Interviewer: The site on this thaumatin-like protein from Apophysomyces mixes exposed aromatic rings, charged side chains and polar loops. How does a nanobody cover the greasy parts while giving the polar groups partners to replace water?

The target sequence is: MRFSTTITVSVLLCAFSSTSLAKDIIVKNNCGTTVDVDSLTNGQGPVGVDGLGPGQSKTYSFPTGWAGRFWGRENCNSYGCPPESAANPGSLAEFKFDGYGGNDFYDVSFVDGWNLPISISPNGGQSDGNKYRCGSPTCSQLPDCPSGFAVYNNGAYVGCQSACSHFNAPQYCCTGSNNTPQTCGPSQYSQQVKNKCPDVYSYAFDDPTSTYTCNTQSYTVTFCP

The starting nanobody is: EVQLLESGGGLVQAGDSLRLSCAASGRTISTYSMGWFRQAPGKEREFVAAITWSGDITYYADSVKGRFTISRDNAKNTVYLQMNSLKPEDTAIYYCAAIRGDFTHKARLPGWMDYWGQGTQVTVSS

A model of the two together, with the target as the first chain:
């Protein structure tokens, strides 16, 4: 007569319940000035999280499935610092952890303008020779800001508009009659961004050369890489 | 939590129309951008159409623009896909998906979706 003493196996099965391991974002300030770091968690409003002096880093932990973005503001001790709710213009680091197919998705986006050089680097993960698998999208020198696209707050420069933000027109925002990849291609403005920073989103449909995937436990966002 | 349930699929002839519905429960979808995606056997899930949480911006795949229309009815907590002039190439399982409104431009990207339905089969015979 075999009595199964597998009651302890039931406890082991409960131990295999998906315990969410937090994934980390390390934010590093390599700029020569203090960067006020802002974040937005999808479904919540933006918040200021920390001021980082030159060379400082801080680690932020997020639950399974987190989606959000990080950006930075400079010179926030002056009249010119925009509110933390204003991620436009701003150089965005965007993340979706544990998304479809068991992948993390991330990008650097200039679709809403730019203000700081920025990069995202996964810490670990298995590259397969594809640039976009566990790669490090980087913009270390910003595109030139076209005439009339600069944004000021109380006379201080805050960043540069994208063409979509500047013109608010369907051909630049990929809306209305321009709402498919075939009807909304690169513009002269997005090409200037992409020429300078080929790794970043330069307009809304720039997916093939701007979206990165990986699966790892932490990522580093570096301002002024 | 949002649960999504697609309905309205079936077998039709080329040139016919179908309307798919995606009923949401658990939460109102008024703050969610919604997308329709499809997957044919042996292929990756591909984007079909999306509508922003406000309802004022829509996106379409090139292959369906002019034939398919996405719409939403927040009072019924439901999103629709009207599919006209159906072709055999439209044969697939159709999935509804939702993403919180802050990432409206990501509603085209399957990797970014927060919630998925279980799908409804559409088969278009020649």
């Amino acid at each position: 007569m075999r009595f199964s003493t597998t009651i302890t196996v039931s406890v082991l099965l409960c131990a295999f319940s998906s315990t969410s391991l937090a994934k980390d974002i390390i934010v590093k300030n390599n700029c020569g000035t203090t960067v006020d770091v802002d974040s937005l968690t999808n479904g919540q409003g933006p918040v200021g999280v920390d001021g980082l002096g030159p060379g400082q880093s801080k680690t932020y932990s997020f639950p399974t499935g987190w989606a959000g973005r990080f950006w930075g503001r400079e010179n926030c001790n002056s009249y010119g610092c925009p509110p933390e709710s204003a991620a436009n213009p701003g150089s965005l680091a965007e993340f979706k952890f544990d998304g479809y197919g068991g992948n993390d998705f991330y990008d650097v986006s200039f679709v809403d303008g730019w203000n700081l050089p920025i990069s995202i680097s996964p810490n670990g993960g298995q590259s397969d020779g594809n640039k976009y698998r566990c790669g490090s999208p980087t913009c270390s020198q910003l595109p030139d800001c076209p005439s009339g696209f600069a944004v000021y707050n109380n006379g201080a420069y805050v960043g540069c508009q994208s063409a979509c933000s500047h013109f608010n027109a369907p051909q630049y925002c990929c809306t209305g009659s321009n709402n498919t990849p075939q009807t909304c291609g690169p513009s002269q403005y997005s090409q200037q961004v992409k020429n300078k920073c080929p790794d970043v989103y330069s307009y809304a449909f720039d997916d093939p050369t701007s979206t990165y995937t990986c699966n790892t436990q932490s990522y580093t966002v570096t301002f002024c890489p | 939590e949002v649960q999504l349930l697609e309905s309205g699929g079936g077998l039709v002839q080329a040139g016919d129309s179908l309307r798919l519905s995606c009923a949401a429960s658990g939460r109102t979808i008024s703050t969610y951008s919604m997308g329709w995606f499809r997957q044919a056997p042996g292929k990756e899930r591909e984007f079909v159409a999306a509508i922003t949480w406000s309802g004022d911006i829509t996106y379409y795949a090139d292959s369906v623009k002019g034939r398919f229309t996405i719409s939403r009815d927040n009072a019924k907590n439901t999103v629709y896909l009207q599919m006209n002039s159906l072709k055999p190439e439209d044969t697939a399982i159709y999935y509804c998906a939702a993403i919180r409104g802050d990432f409206t431009h990501k509603a085209r990207l399957p990797g970014w979706m927060d919630y998925w339905g279980q799908g409804t089969q559409v088969t278009v015979s020649s």

Designer: Mostly through CDR3, which lies across the target's strands and nearby loops, while CDR2 and the adjoining framework meet the region around target N179. Numbering is sequential along each chain, without an antibody scheme. Every structure and binding effect here is a computational prediction, not a measurement.

Interviewer: Take F to Y at position 103 in CDR3, where the phenylalanine rests against target N42, G68 and R69. Is this mutant expected to bind better or worse?

Designer: Far worse, by prediction. Tyrosine still meets N42 and R69 but loses G68. Its hydroxyl may not fit, or may be buried without a partner. The starting design remains the current lead.

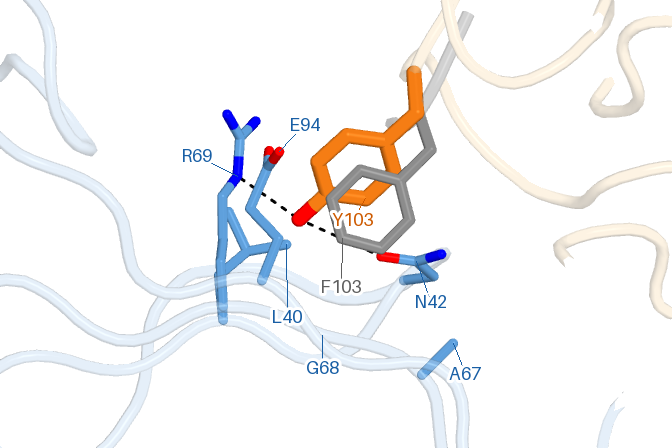
F to Y at position 103 near target N42, G68 and R69, with the old side chain gray, the new one orange and target residues blue. In every panel, a dashed line is a polar contact in that particular model; some don't hold up in repeat predictions, and the text doesn't count them.

Interviewer: Another mutant combines I to E at position 57, D to F at 102, F to Y at 103 and D to E at 114. Besides F103's contacts, binder I57 touches target T175, D102 meets target L40 and the G43 backbone, and D114 pairs with target K96. Would this improve the binder?

Designer: Probably not; it looks far worse, with no reliable placement on the target. The tyrosine is already unfavourable alone, so the other substitutions can't be judged.

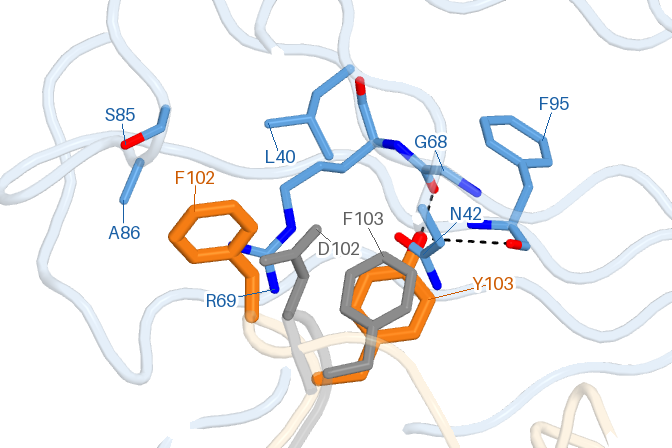
F to Y at position 103 and D to F at 102, near target L40, N42 and R69.

Interviewer: Binder P110, in CDR3, only grazes target Y100. Does P to I at position 110 reduce affinity?

Designer: No, predicted affinity increases. Isoleucine settles against Y100, and binder W112 gains contact with target A67. A branched hydrocarbon probably covers the aromatic ring better than proline's compact ring can. This becomes the current lead.

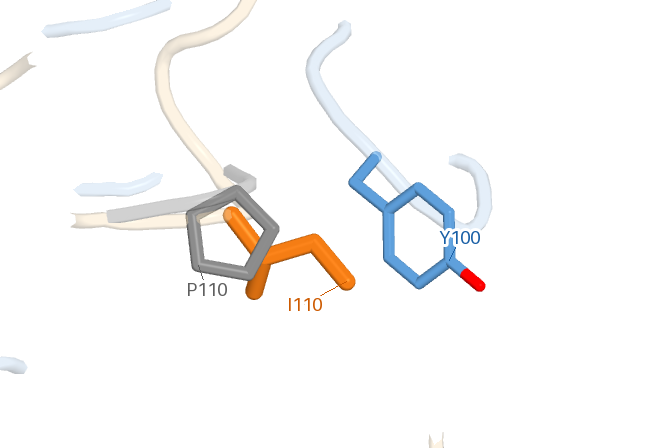
P to I at position 110, beside target Y100.

Interviewer: Characterise R to T at position 100, F to H at 103, W to Y at 112 and D to Y at 114 together. Binder R100 lies along target N42 and G43, F103 sits beside it, W112 covers target A67 and E94 through K96, and D114 pairs with that lysine.

Designer: Strongly unfavourable in the prediction, which finds no convincing bound arrangement. Shrinking two aromatics while removing a salt bridge may cost too much, though no single substitution can be blamed. The lead stands.

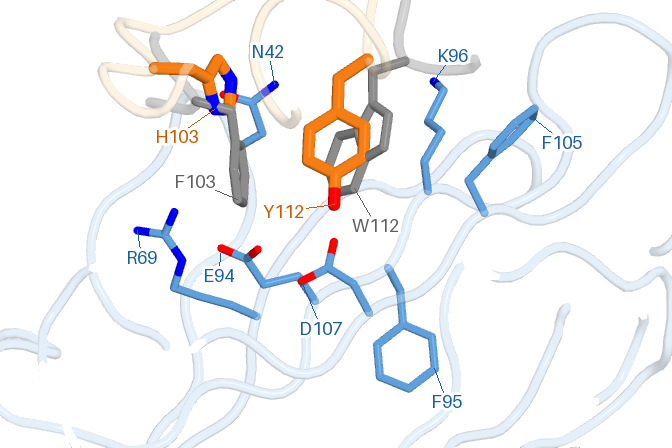
W to Y at position 112 and F to H at 103, laid onto the lead's pose near target R69, F95 and K96.

Interviewer: Binder R100 also makes a backbone hydrogen bond to target N42. Does R to L at position 100, alone, disrupt association?

Designer: No, predicted association is about the same. Leucine keeps the contact with N42 and G43, though the hydrogen bond drops out, and binder F103 picks up target A67. The positive charge seems dispensable, but the lead is unchanged.

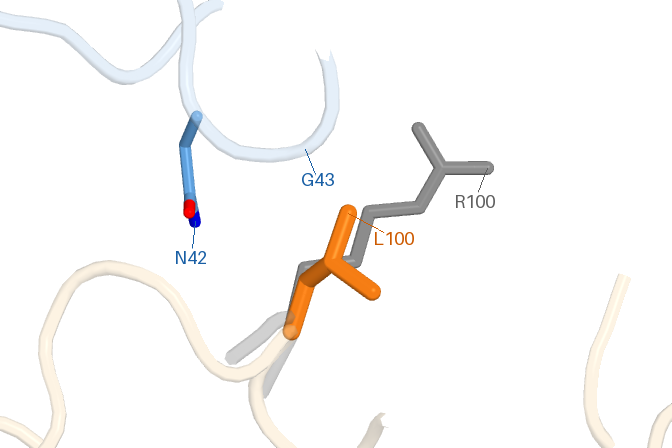
R to L at position 100, beside target N42 and G43.

Interviewer: Now combine R to L at position 100 with T to E at 104, H to R at 105 and A to V at 107. Binder H105 just brushes target A204, while T104 and A107 have no lasting target contact. Is that beneficial?

Designer: Yes, it is predicted to be, and all four substitutions enter the current lead. Binder R105 lies against target V111 and forms a salt bridge with target D112. Binder L100 keeps the backbone bond to N42, F103 gains target A67 and L109 gains target D207, while E104 and V107 make no steady contact. The new charge pair is a plausible explanation, but no mutant isolates it.

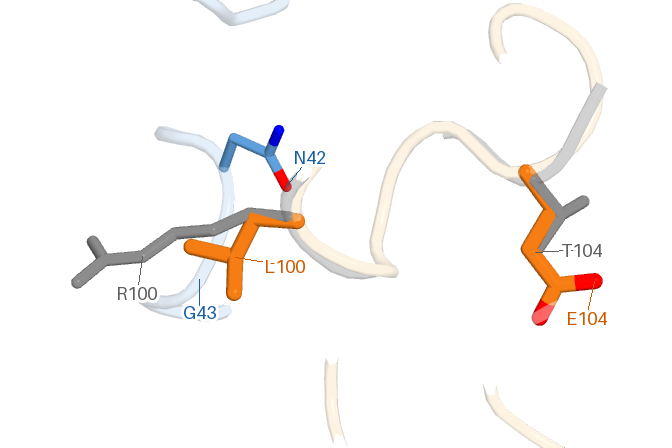
R to L at position 100 and T to E at 104, with target N42 and G43.

Interviewer: In CDR2, binder Y59 leans on target F205. If I'm weighing an order for Y to S at position 59, how does it compare?

Designer: Predicted binding drops, so the lead stays. Serine leaves F205 and only skims target N179 and T180. Binder T58 and Y60 lose hydrogen bonds to N179, and I57 loses target T175. CDR3 gains contacts with target R69, E94 and P181, apparently without compensating. The ring probably braces this whole stretch.

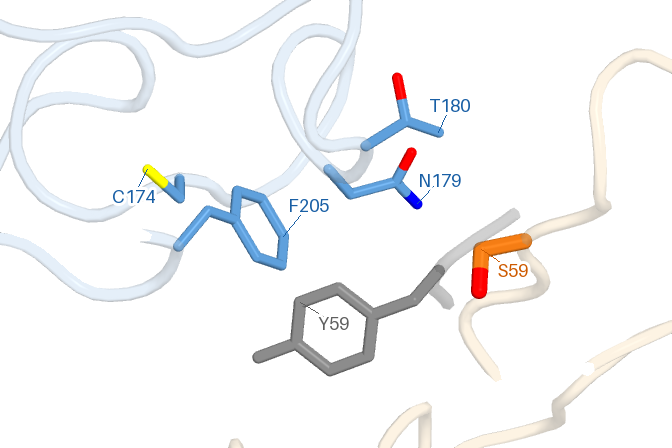
Y to S at position 59, near target N179, T180 and F205.

Interviewer: Consider G to S at position 101, D to N at 102, F to L at 103 and R to N at 105. Binder G101 grazes target N42, D102 hydrogen-bonds to N42 and G43, F103 nestles among target L40, N42 and A67 through R69, and R105 pairs with target D112. Would these help?

Designer: Probably not; the mutant looks worse and isn't kept. Binder S101 has no steady contact, while N102 preserves the old bonds and adds one to the target Q44 backbone. Binder L103 gains a backbone bond to N42 but loses L40 and G68, and N105 trades the salt bridge for a hydrogen bond to R69. The new bonds may not repay the lost packing and charge pair.

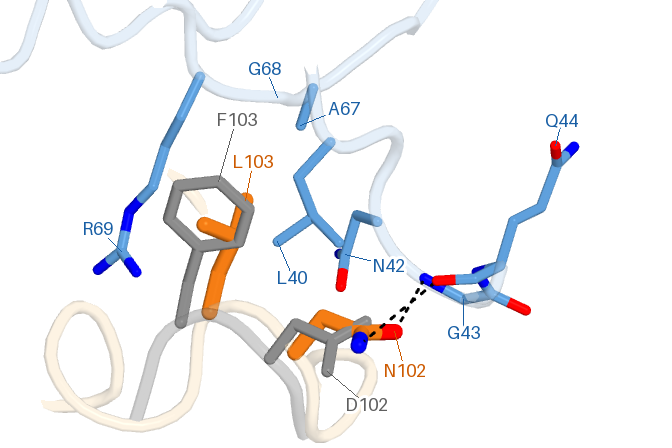
D to N at position 102 and F to L at 103, near target L40, N42, Q44 and R69.

Interviewer: Binder G111 makes a backbone-to-backbone hydrogen bond with target Y100. Does G to D at position 111 lower affinity?

Designer: Yes, predicted affinity falls sharply, and no dependable complex emerges. Such a close approach may leave no room for a side chain, especially a charged one, or the loop may need glycine's flexibility. Glycine stays.

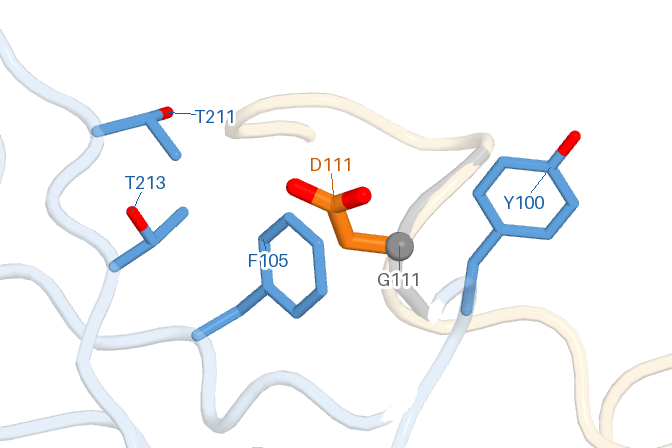
G to D at position 111, laid onto the lead's pose near target Y100, F105 and T211.

Interviewer: Binder I110 rests on target Y100. What is the effect of I to V at position 110?

Designer: Neutral: computed binding is essentially unaltered. Valine still reaches Y100, while binder D102 gains a backbone bond to target R69 and F103 touches target E94. The extra carbon seems unnecessary, but the lead keeps isoleucine.

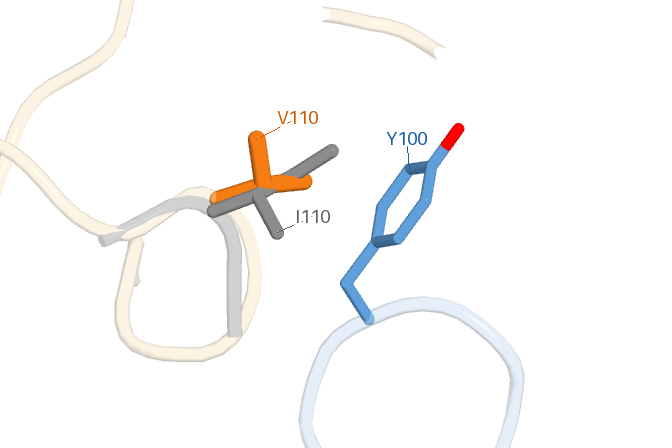
I to V at position 110, beside target Y100.

Interviewer: Take Y to L at position 59, L to W at 100, L to Y at 109 and I to T at 110. The old residues touch, in turn, target F205, the N42 and G43 loop, D207 and Y100. Is association disrupted?

Designer: Yes, severely in the prediction, leaving no trustworthy pose. The bulkier rings may crowd the surface while the smaller residues uncover target aromatics, but those effects can't be separated. Nothing is carried forward.

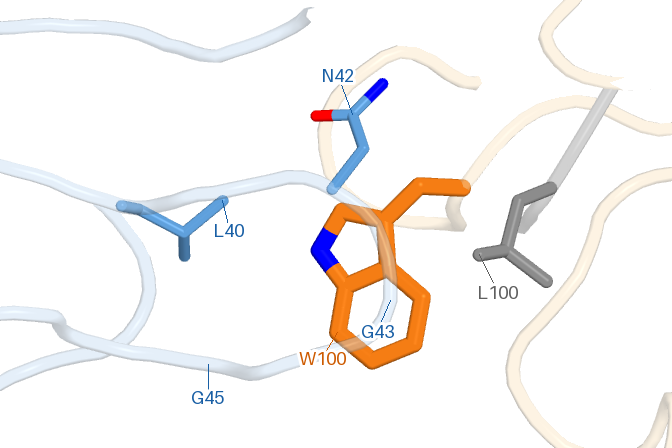
L to W at position 100, near target L40, N42 and G43.

Interviewer: Back at the isoleucine against target Y100, can I to M at position 110 be regarded as beneficial?

Designer: No, it is predicted to make little difference, so the lead holds. Methionine also lies against Y100, and binder D102 again gains the backbone bond to target R69. Hydrophobic contact seems to matter more here than exact shape.

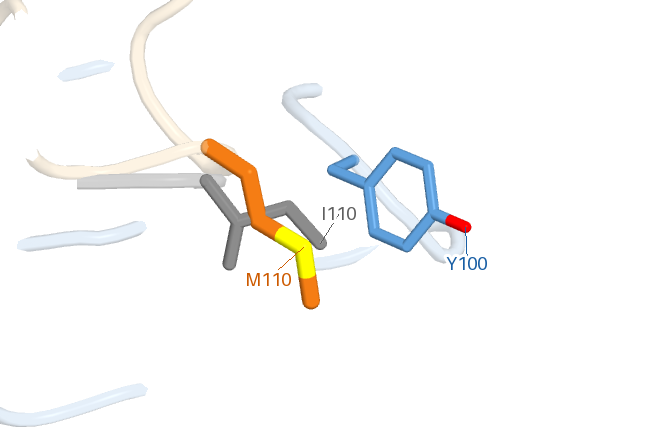
I to M at position 110, beside target Y100.

Interviewer: What about Y to M at position 59, F to Q at 103, L to I at 109 and W to E at 112? Binder Y59 meets target F205, F103 the patch around G68, L109 target D207, and W112 the strand surface including target F95 and F105. Better or worse?

Designer: Far worse, as predicted, with no credible docking, and the lead stays. Three aromatic rings go at once, and glutamate would sit near target E94. Lost packing and repulsion are both plausible.

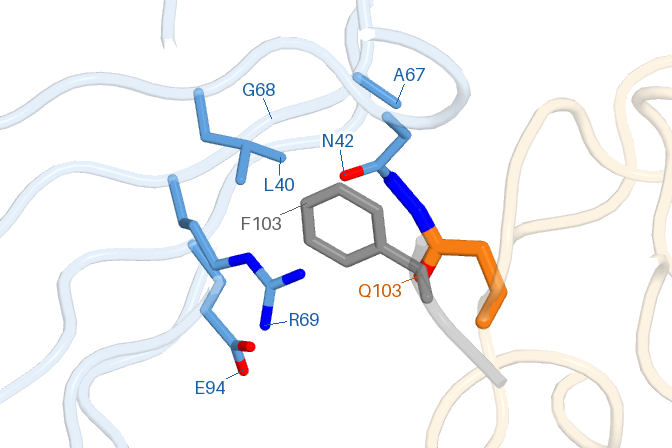
F to Q at position 103, near target L40, A67, G68 and R69.

Interviewer: Then D to T at position 102, R to M at 105, G to F at 111 and W to Y at 112. These residues engage, respectively, the target's N42 loop, its D112, its Y100 backbone and its strands around F95. Would that make a better binder?

Designer: Probably not; it looks far worse, and its position on the target is uncertain. Replacing the glycine is suspect, given the aspartate result, but the lost salt bridge or smaller ring at 112 could contribute.

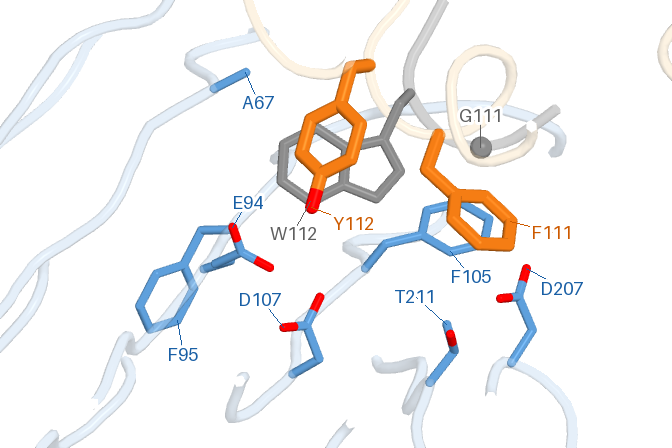
W to Y at position 112 and G to F at 111, near target F95, F105 and D207.

Interviewer: Which design comes out best overall?

Designer: The current lead, with P to I at position 110, R to L at 100, T to E at 104, H to R at 105 and A to V at 107. It is predicted to bind far better than the start, with a confidently modelled interface.

Its sequence is: EVQLLESGGGLVQAGDSLRLSCAASGRTISTYSMGWFRQAPGKEREFVAAITWSGDITYYADSVKGRFTISRDNAKNTVYLQMNSLKPEDTAIYYCAAILGDFERKVRLIGWMDYWGQGTQVTVSS

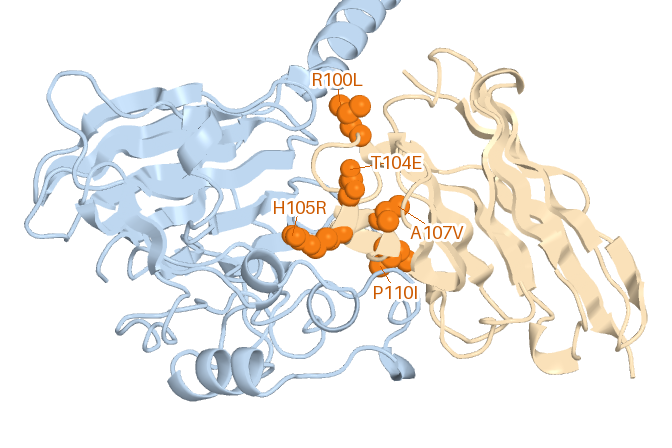
The whole final complex, with the target pale blue, the binder pale orange and side chains that differ from the start as orange spheres.

Interviewer: So what does this target want from a binder?

Designer: The predictions favor phenylalanine at binder position 103, tyrosine at 59 against target F205, glycine at 111, and isoleucine, valine or methionine at 110 against target Y100. Position 100 accepts arginine or leucine. Tryptophan at 112 covers the strands and looks worth keeping, though it is only replaced alongside other residues.

The modelled interface also uses complementary charges, none tested alone: binder R105 with target D112, binder K106 with target E94 and D107, binder R108 with target D207, and binder D114 with target K96. Hydrogen bonds to the target's N42 and N179 loops complete it. The predictions argue against adding a hydroxyl to the ring at 103, shrinking 59 to serine, putting aspartate at 111, or replacing several contacting aromatics at once.